Redesigning a minibinder against a putative pre-16S rRNA nuclease

The target is a putative pre-16S rRNA nuclease from Bacteroidota, possibly a single domain of it: MARILSIDYGAKRCGIAITDPMRVLAYPLTTVHKKDLLNFVIDYCLQNEVDTIVIGEPINNNEKLSPIEIEIQGFINQLEKKLSTVDIVRIDESFTSKMAVRVMIDAGAKKKQRQKKENIDKISAAIILQDYLKMLEL

The starting design is a 91-residue minibinder: SLREQLEYLMEAKSADEFRERLRDLLGDRVKELAKQEEEVIEIMFKVIANRFVDMAVEMRGMDPSEIDPEERKRIIDRVYEELKEELLRAR

This is the structural model for those sequences.
Amino acid sequence: MARILSIDYGAKRCGIAITDPMRVLAYPLTTVHKKDLLNFVIDYCLQNEVDTIVIGEPINNNEKLSPIEIEIQGFINQLEKKLSTVDIVRIDESFTSKMAVRVMIDAGAKKKQRQKKENIDKISAAIILQDYLKMLEL
Amino acid sequence: SLREQLEYLMEAKSADEFRERLRDLLGDRVKELAKQEEEVIEIMFKVIANRFVDMAVEMRGMDPSEIDPEERKRIIDRVYEELKEELLRAR
């Protein structure tokens, strides 16, 4: 059975998570610098059976399209050209538990600031993916 | 398929049967999580425990938001401890 991959697309770094092949649980996979994201995702999807990529929609109270969302649209265009058999799905981050978990992580800081940010990114991607799996049950 | 695995877990008729099916599904999958740093593992076990509590409440025909917060916490703590036990067995 194919895995589902998720991306928490950030300003500098992107968190990545993956499901098991049976799509029961979502796990943090890694955090990559934005410039490395495309090659990483393409390589991963070529080496692993992935049929869906879930990308969060950043919380935006401004009705104008954010600069990050413009970058995400361009990234999606590149993905579609390289991975024609993979479905790309968007999920509104305002309806995920991502923010509650980020607050909990910040309160328990035990790592250097950079490592903490990288852990937050890949955990956030896993939370987005876990919430997506829950939505599929409906 | 994903649907079949979720239906198998959700078809459990008792809390004990749900836990047994959960343990069967998690045992192999915990190994992939075990590769992460301890802080990441601990947070993900709480995320997984919350997911399983939501599923168990929904199987009773209830909305997850309606459960007593103290009871929810006790169940989460129990599931979390079972996940820790499976991690030790995987290592």
């Amino acid at each position: 059975m194919a895995r589902i991959l998720s991306i928490d697309y950030g300003a500098k770094r992107c968190g990545i998570a993956i499901t098991d092949p049976m799509r029961v649980l979502a796990y943090p996979l890694t955090t990559v610098h934005k410039k490395d994201l495309l090659n990483f995702v393409i390589d991963y999807c070529l080496q692993n059976e992935v049929d869906t990529i879930v990308i969060g929609e950043p919380i935006n109270n401004n009705e104008k399209l954010s600069p990050i969302e413009i970058e995400i649209q361009g990234f999606i265009n590149q993905l579609e050209k390289k991975l024609s058999t993979v479905d790309i799905v968007r999920i509104d981050e305002s309806f995920t538990s991502k923010m509650a978990v980020r607050v909990m992580i910040d309160a328990g800081a035990k790592k250097k600031q950079r490592q903490k940010k990288e852990n937050i990114d890949k955990i956030s991607a896993a939370i987005i993916l876990q919430d997506y799996l829950k939505m599929l049950e409906l | 398929s994903l649907r079949e695995q979720l239906e198998y877990l959700m078809e459990a008729k008792s809390a004990d049967e749900f836990r047994e099916r959960l343990r069967d599904l998690l045992g192999d999958r915990v190994k992939e999580l075990a590769k992460q740093e301890e802080e990441v593992i601990e947070i993900m076990f709480k995320v997984i425990a919350n997911r399983f509590v939501d599923m168990a409440v929904e199987m009773r025909g209830m909305d997850p938001s309606e459960i007593d917060p103290e009871e929810r916490k006790r169940i989460i703590d129990r599931v979390y401890e079972e996940l820790k036990e499976e991690l030790l067995r995987a290592r």

Every structure described here, and every verdict on whether a change strengthens, weakens or preserves binding, comes from computation rather than measurement.

The first trial is L6Y, after which the binder is predicted to bind more loosely. Leu6, in the binder's first helix, only grazes the target's Glu137, and with tyrosine there the complex cannot be modelled reliably. So faint a contact does little to explain the loss. The starting design remains the incumbent, the best so far and the basis for the next trial.

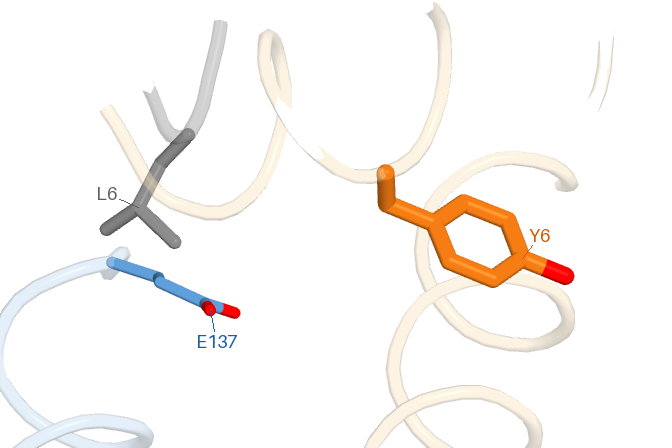
L6Y near target Glu137, overlaid on the earlier design's pose, with the old side chain gray, the new one orange and target residues blue. The close-ups each come from a single predicted structure, whose polar contacts are dashed; the text goes by what most predictions agree on, which may be fewer bonds.

With L2Y, the modelled binder may well bind the target less avidly. Leu2, also in the first helix, rests against the target's Met22, Arg23 and Val24, while the variant has no dependable placement. A rigid ring tipped with a hydroxyl may fit this largely greasy patch less well than leucine does. Leu2 stays.

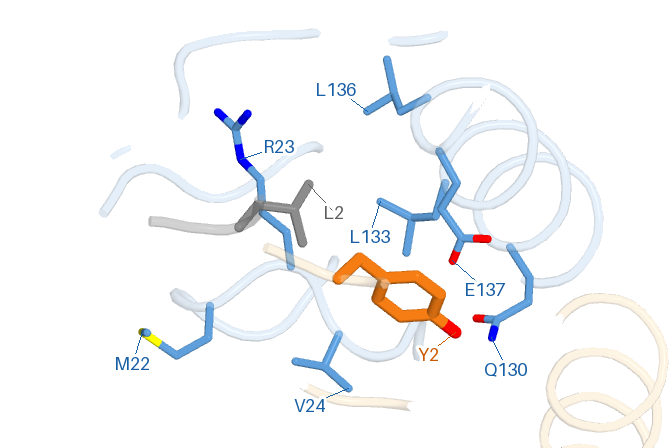
L2Y overlaid on the earlier pose, with target residues including Met22, Arg23, Val24 and Glu137.

With M59L applied, predicted binding is enhanced, and the variant becomes the incumbent. Neither residue at this position in the fourth helix holds a steady contact with the target. Elsewhere, binder Met44 gains contact with target Ile123, and binder Arg51 moves its salt bridge from Glu137 to Asp131. The benefit may be indirect, with the less flexible leucine adjusting how the helix sits.

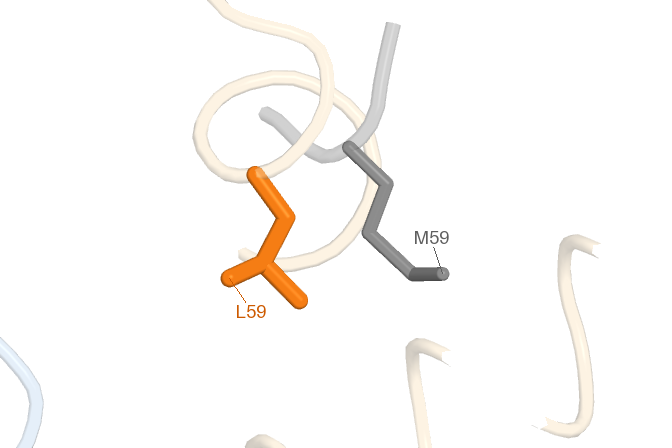
M59L, with no target residue close enough to draw.

The next trial, L33W, is computed to give much weaker binding. Leu33, in the binder's third helix, lies against the target's Pro28, and the tryptophan version finds no convincing way to dock. The large indole ring probably needs more room than there is beside this target strand, so leucine is kept.

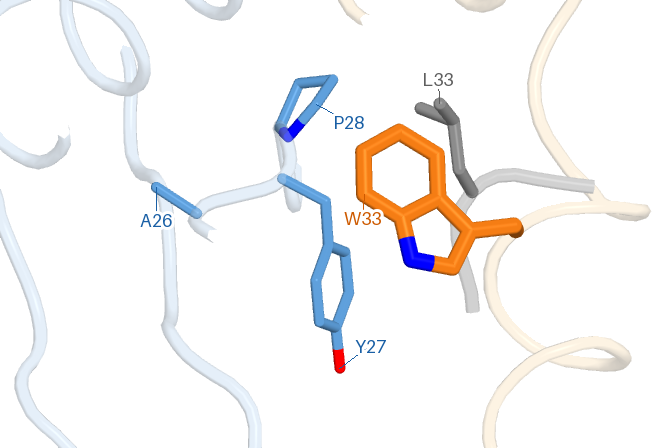
L33W beside target Ala26, Tyr27 and Pro28.

One would expect the I48T+E58D variant to bind far more weakly than the incumbent. In the binder's fourth helix, Ile48 makes a hydrophobic contact with target Leu25, and Glu58 forms a salt bridge with target Lys134. The variant's position on the target is uncertain. Threonine offers less greasy surface and aspartate has a shorter reach, so either could be responsible. Both are dropped.

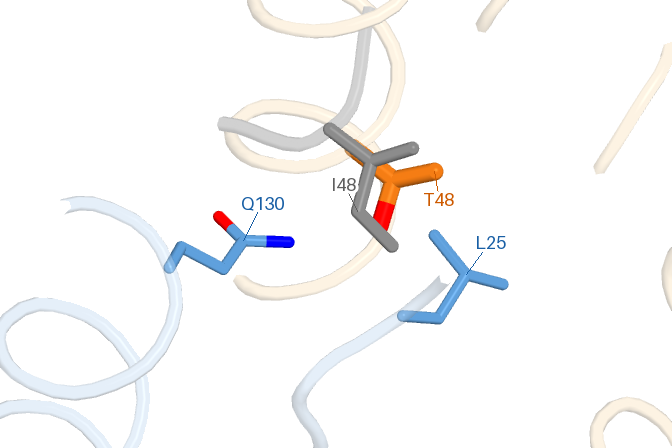
I48T with target Leu25 and Gln130.

Introduced into the binder's second helix, L25F is a predicted setback. The binder's Leu25 just brushes the target's Val24, whereas phenylalanine presses against it more fully. The contacts therefore do not explain the result, and the change is discarded. Touching more of the target is no guarantee of a better design.

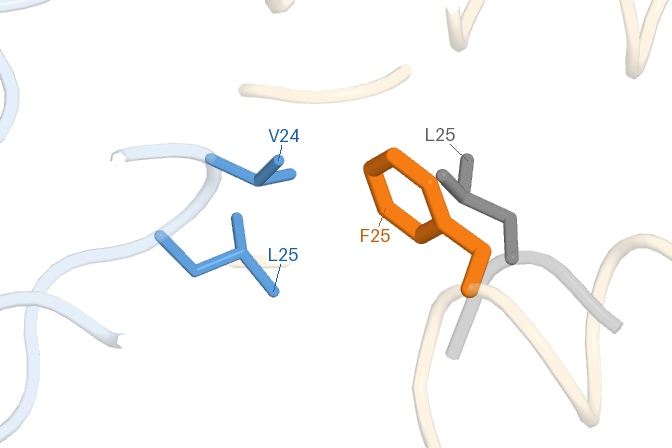
L25F in the binder, next to target Val24 and Leu25.

After Q36V+E39S, the binder is expected to bind far more loosely. Gln36, in the loop before the fourth helix, hydrogen-bonds to the backbone of target Pro28 and Leu29 and to Lys122. Glu39, in that helix, leans on target Ala109. No trustworthy complex emerges for the variant. Valine's side chain cannot form hydrogen bonds, which makes it a plausible culprit, but serine's share is unknown. Neither is kept.

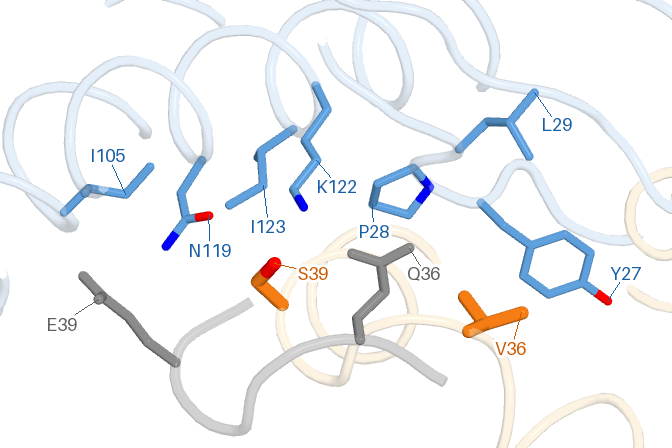
Q36V+E39S overlaid on the earlier pose, with target residues including Pro28, Leu29, Asn119 and Lys122.

With V40I, the binder is predicted to bind much less avidly. Val40, in the fourth helix, nestles among the target's Pro28, Asn119 and Ile123, and the isoleucine variant cannot be placed with any assurance. The change adds only one carbon and stays hydrophobic, which suggests a site with very little spare room. Valine stays.

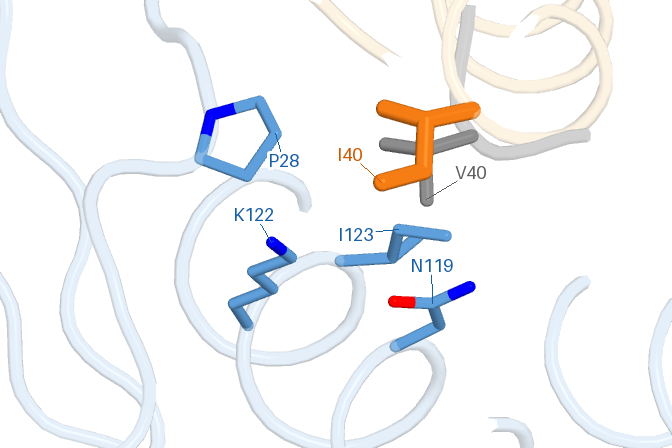
V40I among target Pro28, Asn119, Lys122 and Ile123.

With E32P applied, modelled binding is stronger, giving a new incumbent. Both glutamate and proline at this position in the third helix lie against the target's Tyr27. Binder Leu33 now reaches that tyrosine too, while binder Glu39 loses touch with target Ala109. Proline rings often stack well against aromatic side chains, and the stiffer backbone may also help position this segment.

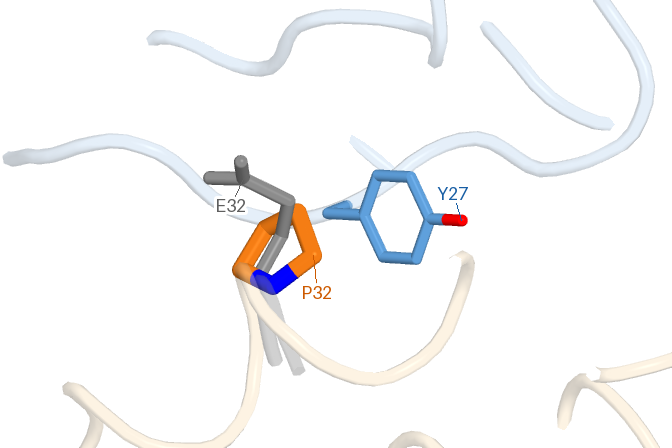
E32P against target Tyr27.

For R78M, the computed result is tighter binding, and this change is carried forward too. The position is in the binder's fifth helix and has no lasting target contact before or after. At a distance, binder Arg3 gains a hydrogen bond to the backbone of target Glu137, and binder Leu25 settles onto target Val24. The contacts do not reveal how methionine would bring this about.

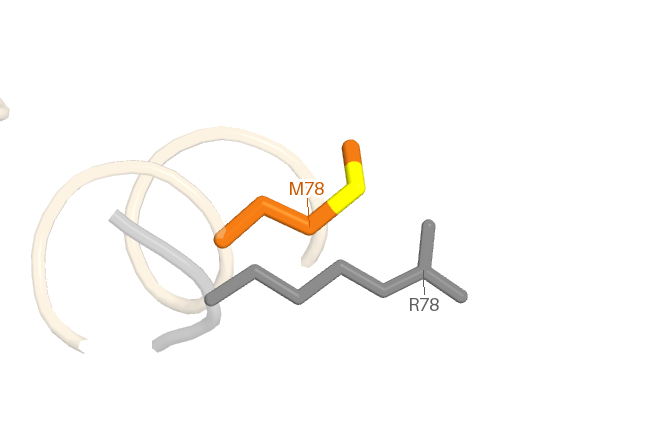
R78M, with no target residue near enough to show.

One would expect the R3M variant to bind far more weakly than the incumbent. Arg3, in the first helix, hydrogen-bonds to target Glu137 through its own backbone, and its side chain bonds to the backbone of that same glutamate. The variant yields no reliable bound arrangement. Methionine is long but has no side-chain hydrogen-bond donor, so it probably loosens this anchor. Arginine is retained.

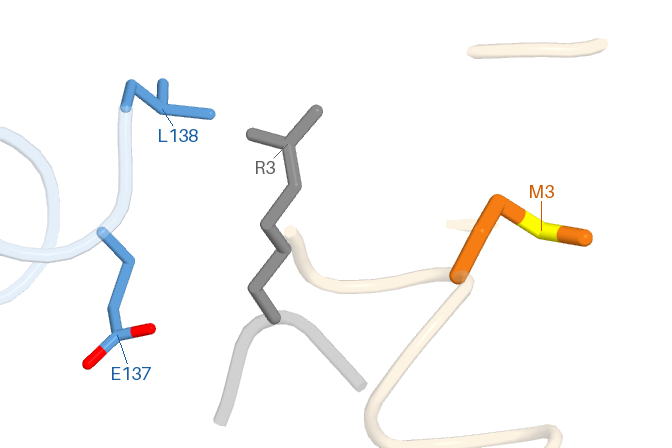
R3M overlaid on the earlier pose, near target Glu137 and Leu138.

Introduced into the current incumbent, L6Y is predicted to be roughly neutral. Neither leucine nor tyrosine now keeps a steady target contact. The bond from binder Arg3 to the Glu137 backbone disappears, as does the contact between binder Phe52 and target Leu25, without an evident net cost. The incumbent stands. Since this same change was unfavorable in the starting design, its effect appears to depend on the surrounding sequence.

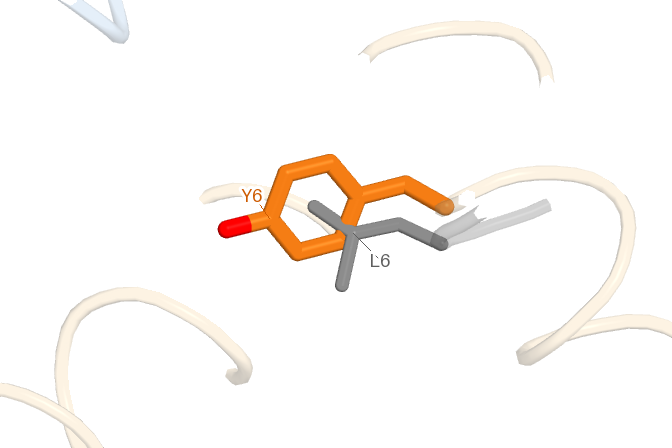
L6Y, with no target residue within drawing range.

After L6Y+Y8K+E37D+R51N, the binder is predicted to bind more tightly, and all four changes enter the incumbent. Positions 6 and 8, in the first helix, have no steady target contact in either form. In the binder's loop, Glu37 hydrogen-bonds to target Gln115 and Asn119, which the shorter aspartate only skims. In the fourth helix, Arg51 forms a salt bridge with target Asp131 but also lies against the like-charged Lys134, whereas asparagine lightly meets Gln130 and Lys134.

Meanwhile, binder Leu26 gains contact with target Leu25, and binder Glu39 touches target Ile105 and hydrogen-bonds to Asn119. Relief of the repulsion near Lys134 may help offset the lost polar bonds, though no single change can be given the credit.

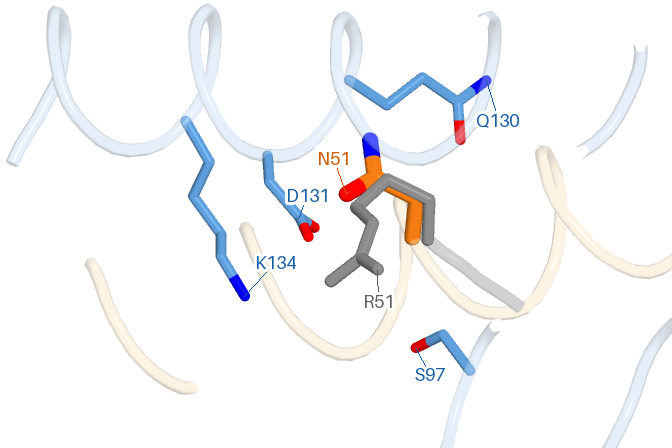
R51N with target Ser97, Gln130, Asp131 and Lys134.

With P32I+D37H+E39Y+V47W, the binder is expected to bind far less avidly. In the incumbent, Pro32 sits against target Tyr27, Asp37 skims Gln115 and Asn119, Glu39 engages Ile105 and Asn119, and Val47 in the fourth helix meets Ile127. The variant's docking is too uncertain to interpret. Three new aromatic rings could crowd the interface, but their effects cannot be separated from each other or from the loss of proline. The set is rejected.

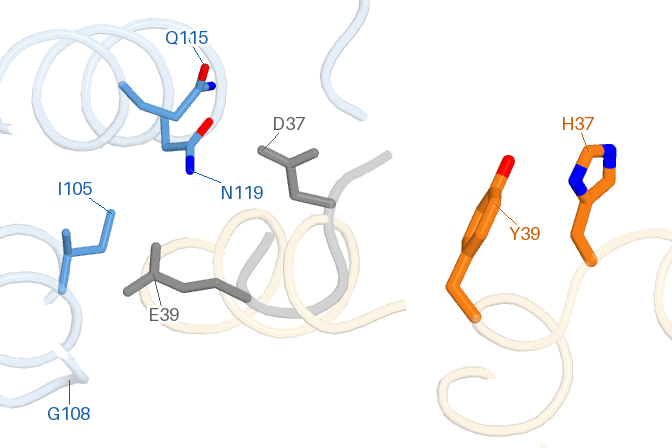
E39Y and D37H overlaid on the earlier pose, with target Ile105, Gly108, Gln115 and Asn119.

With R29I+E39F applied, predicted binding is reduced. Arg29, in the binder's third helix, stretches across target Asp20, Met22, Val24 and Leu25 and forms a salt bridge with Asp20. Isoleucine keeps only the Leu25 contact, along with a new hydrogen bond from its backbone to Tyr27. At binder position 39, phenylalanine still touches target Ile105 and adds Gln115 and Ile123, but gives up the hydrogen bond to Asn119.

Binder Val40 and Lys46 gain contacts with target Pro28 and Met104, respectively, while binder Leu2, Leu25 and Leu26 lose theirs with Glu137, Val24 and Leu25. The new hydrophobic contacts seem not to repay these losses, although the two changes cannot be judged apart. The incumbent holds.

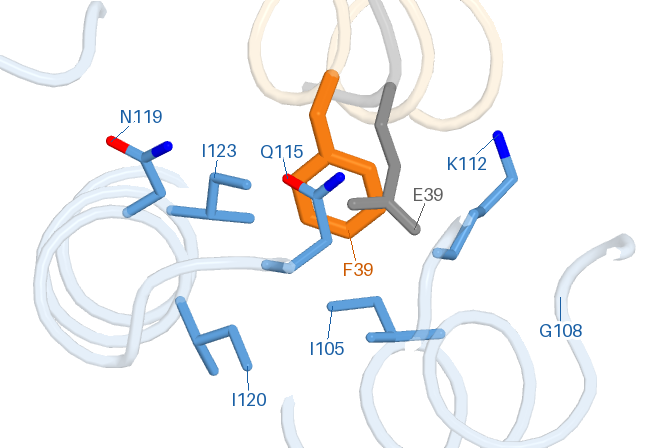
E39F with target residues including Ile105, Gln115, Asn119 and Ile123.

For P32I alone, the computed result is weaker binding. Isoleucine still touches the target's Tyr27, but binder Arg29 loses contact with target Leu25. Proline has now fared better than both glutamate and isoleucine, suggesting that its ring shape or backbone constraint matters more than greasiness alone. Pro32 stays.

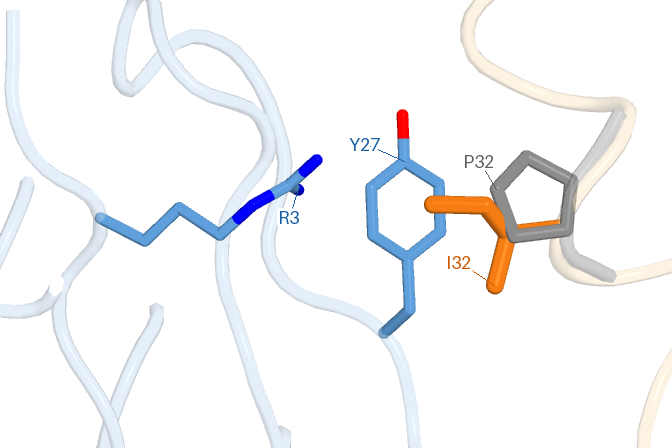
P32I with target Arg3 and Tyr27.

One would expect the M10G+E39D variant to bind more tightly than the incumbent, which it replaces. Binder position 10, in the first helix, has no steady target contact either way. Glu39 touches target Ile105 and hydrogen-bonds to Asn119, whereas aspartate only brushes Ala109, Lys111 and Asn119. Binder Tyr6 now meets target Glu137, and Asn51 hydrogen-bonds to the backbone of target Gln130. In exchange, binder Leu33 loses contact with target Pro28, and Glu58 no longer rests against Lys134. A small reseating of the binder could account for the gain, but which change drives it is unresolved.

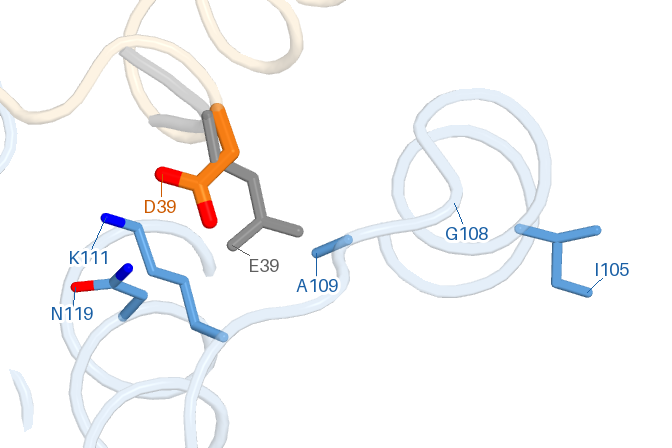
E39D with target Ile105, Gly108, Ala109, Lys111 and Asn119.

The best design overall thus carries L6Y+Y8K+M10G+E32P+E37D+E39D+R51N+M59L+R78M. It has a confidently modelled interface and is predicted to bind far better than the starting design.

Its sequence is: SLREQYEKLGEAKSADEFRERLRDLLGDRVKPLAKQDEDVIEIMFKVIANNFVDMAVELRGMDPSEIDPEERKRIIDMVYEELKEELLRAR

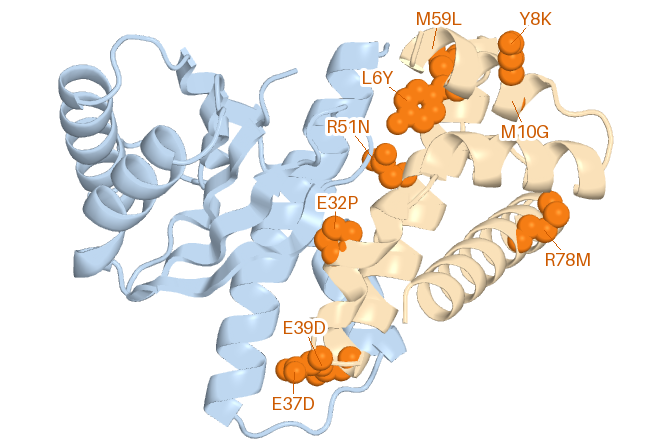
The final complex, with the target pale blue, the binder pale orange and side chains that differ from the start as orange spheres.

The predictions favor a binder with closely fitted hydrophobic side chains along its fourth helix. Val40 and Ile43 meet target Ile123, Met44 covers Pro28 and Ala126, Val47 meets Ile127, and Ile48 and Phe52 share Leu25. Further along, Met55 lies against target Lys134 and Glu137, and Leu59 reaches Leu138. From the other helices, binder Leu2 and Leu25 cover target Val24, Leu26 meets target Leu25, and Pro32 and Leu33 rest on Tyr27, with proline preferred at 32.

Around that core, the favored designs have polar side chains long enough to reach their partners: binder Arg3 for the backbone of target Glu137, Arg29 for Asp20, Gln36 for the Pro28 backbone and Lys122, and Glu58 for Lys134. The shorter Asp37, Asp39 and Asn51 also suit the binder in the models, though they were tested only alongside other changes, as were the replacements at 29, 36 and 58.

The predictions argue against extra bulk at binder positions 2, 25, 33 and 40, where even one added carbon at 40 is costly, and against stripping away the polar anchors. They also favor attention to residues away from the target, since changes at 59 and 78 improved predicted binding without making a steady contact of their own at the time.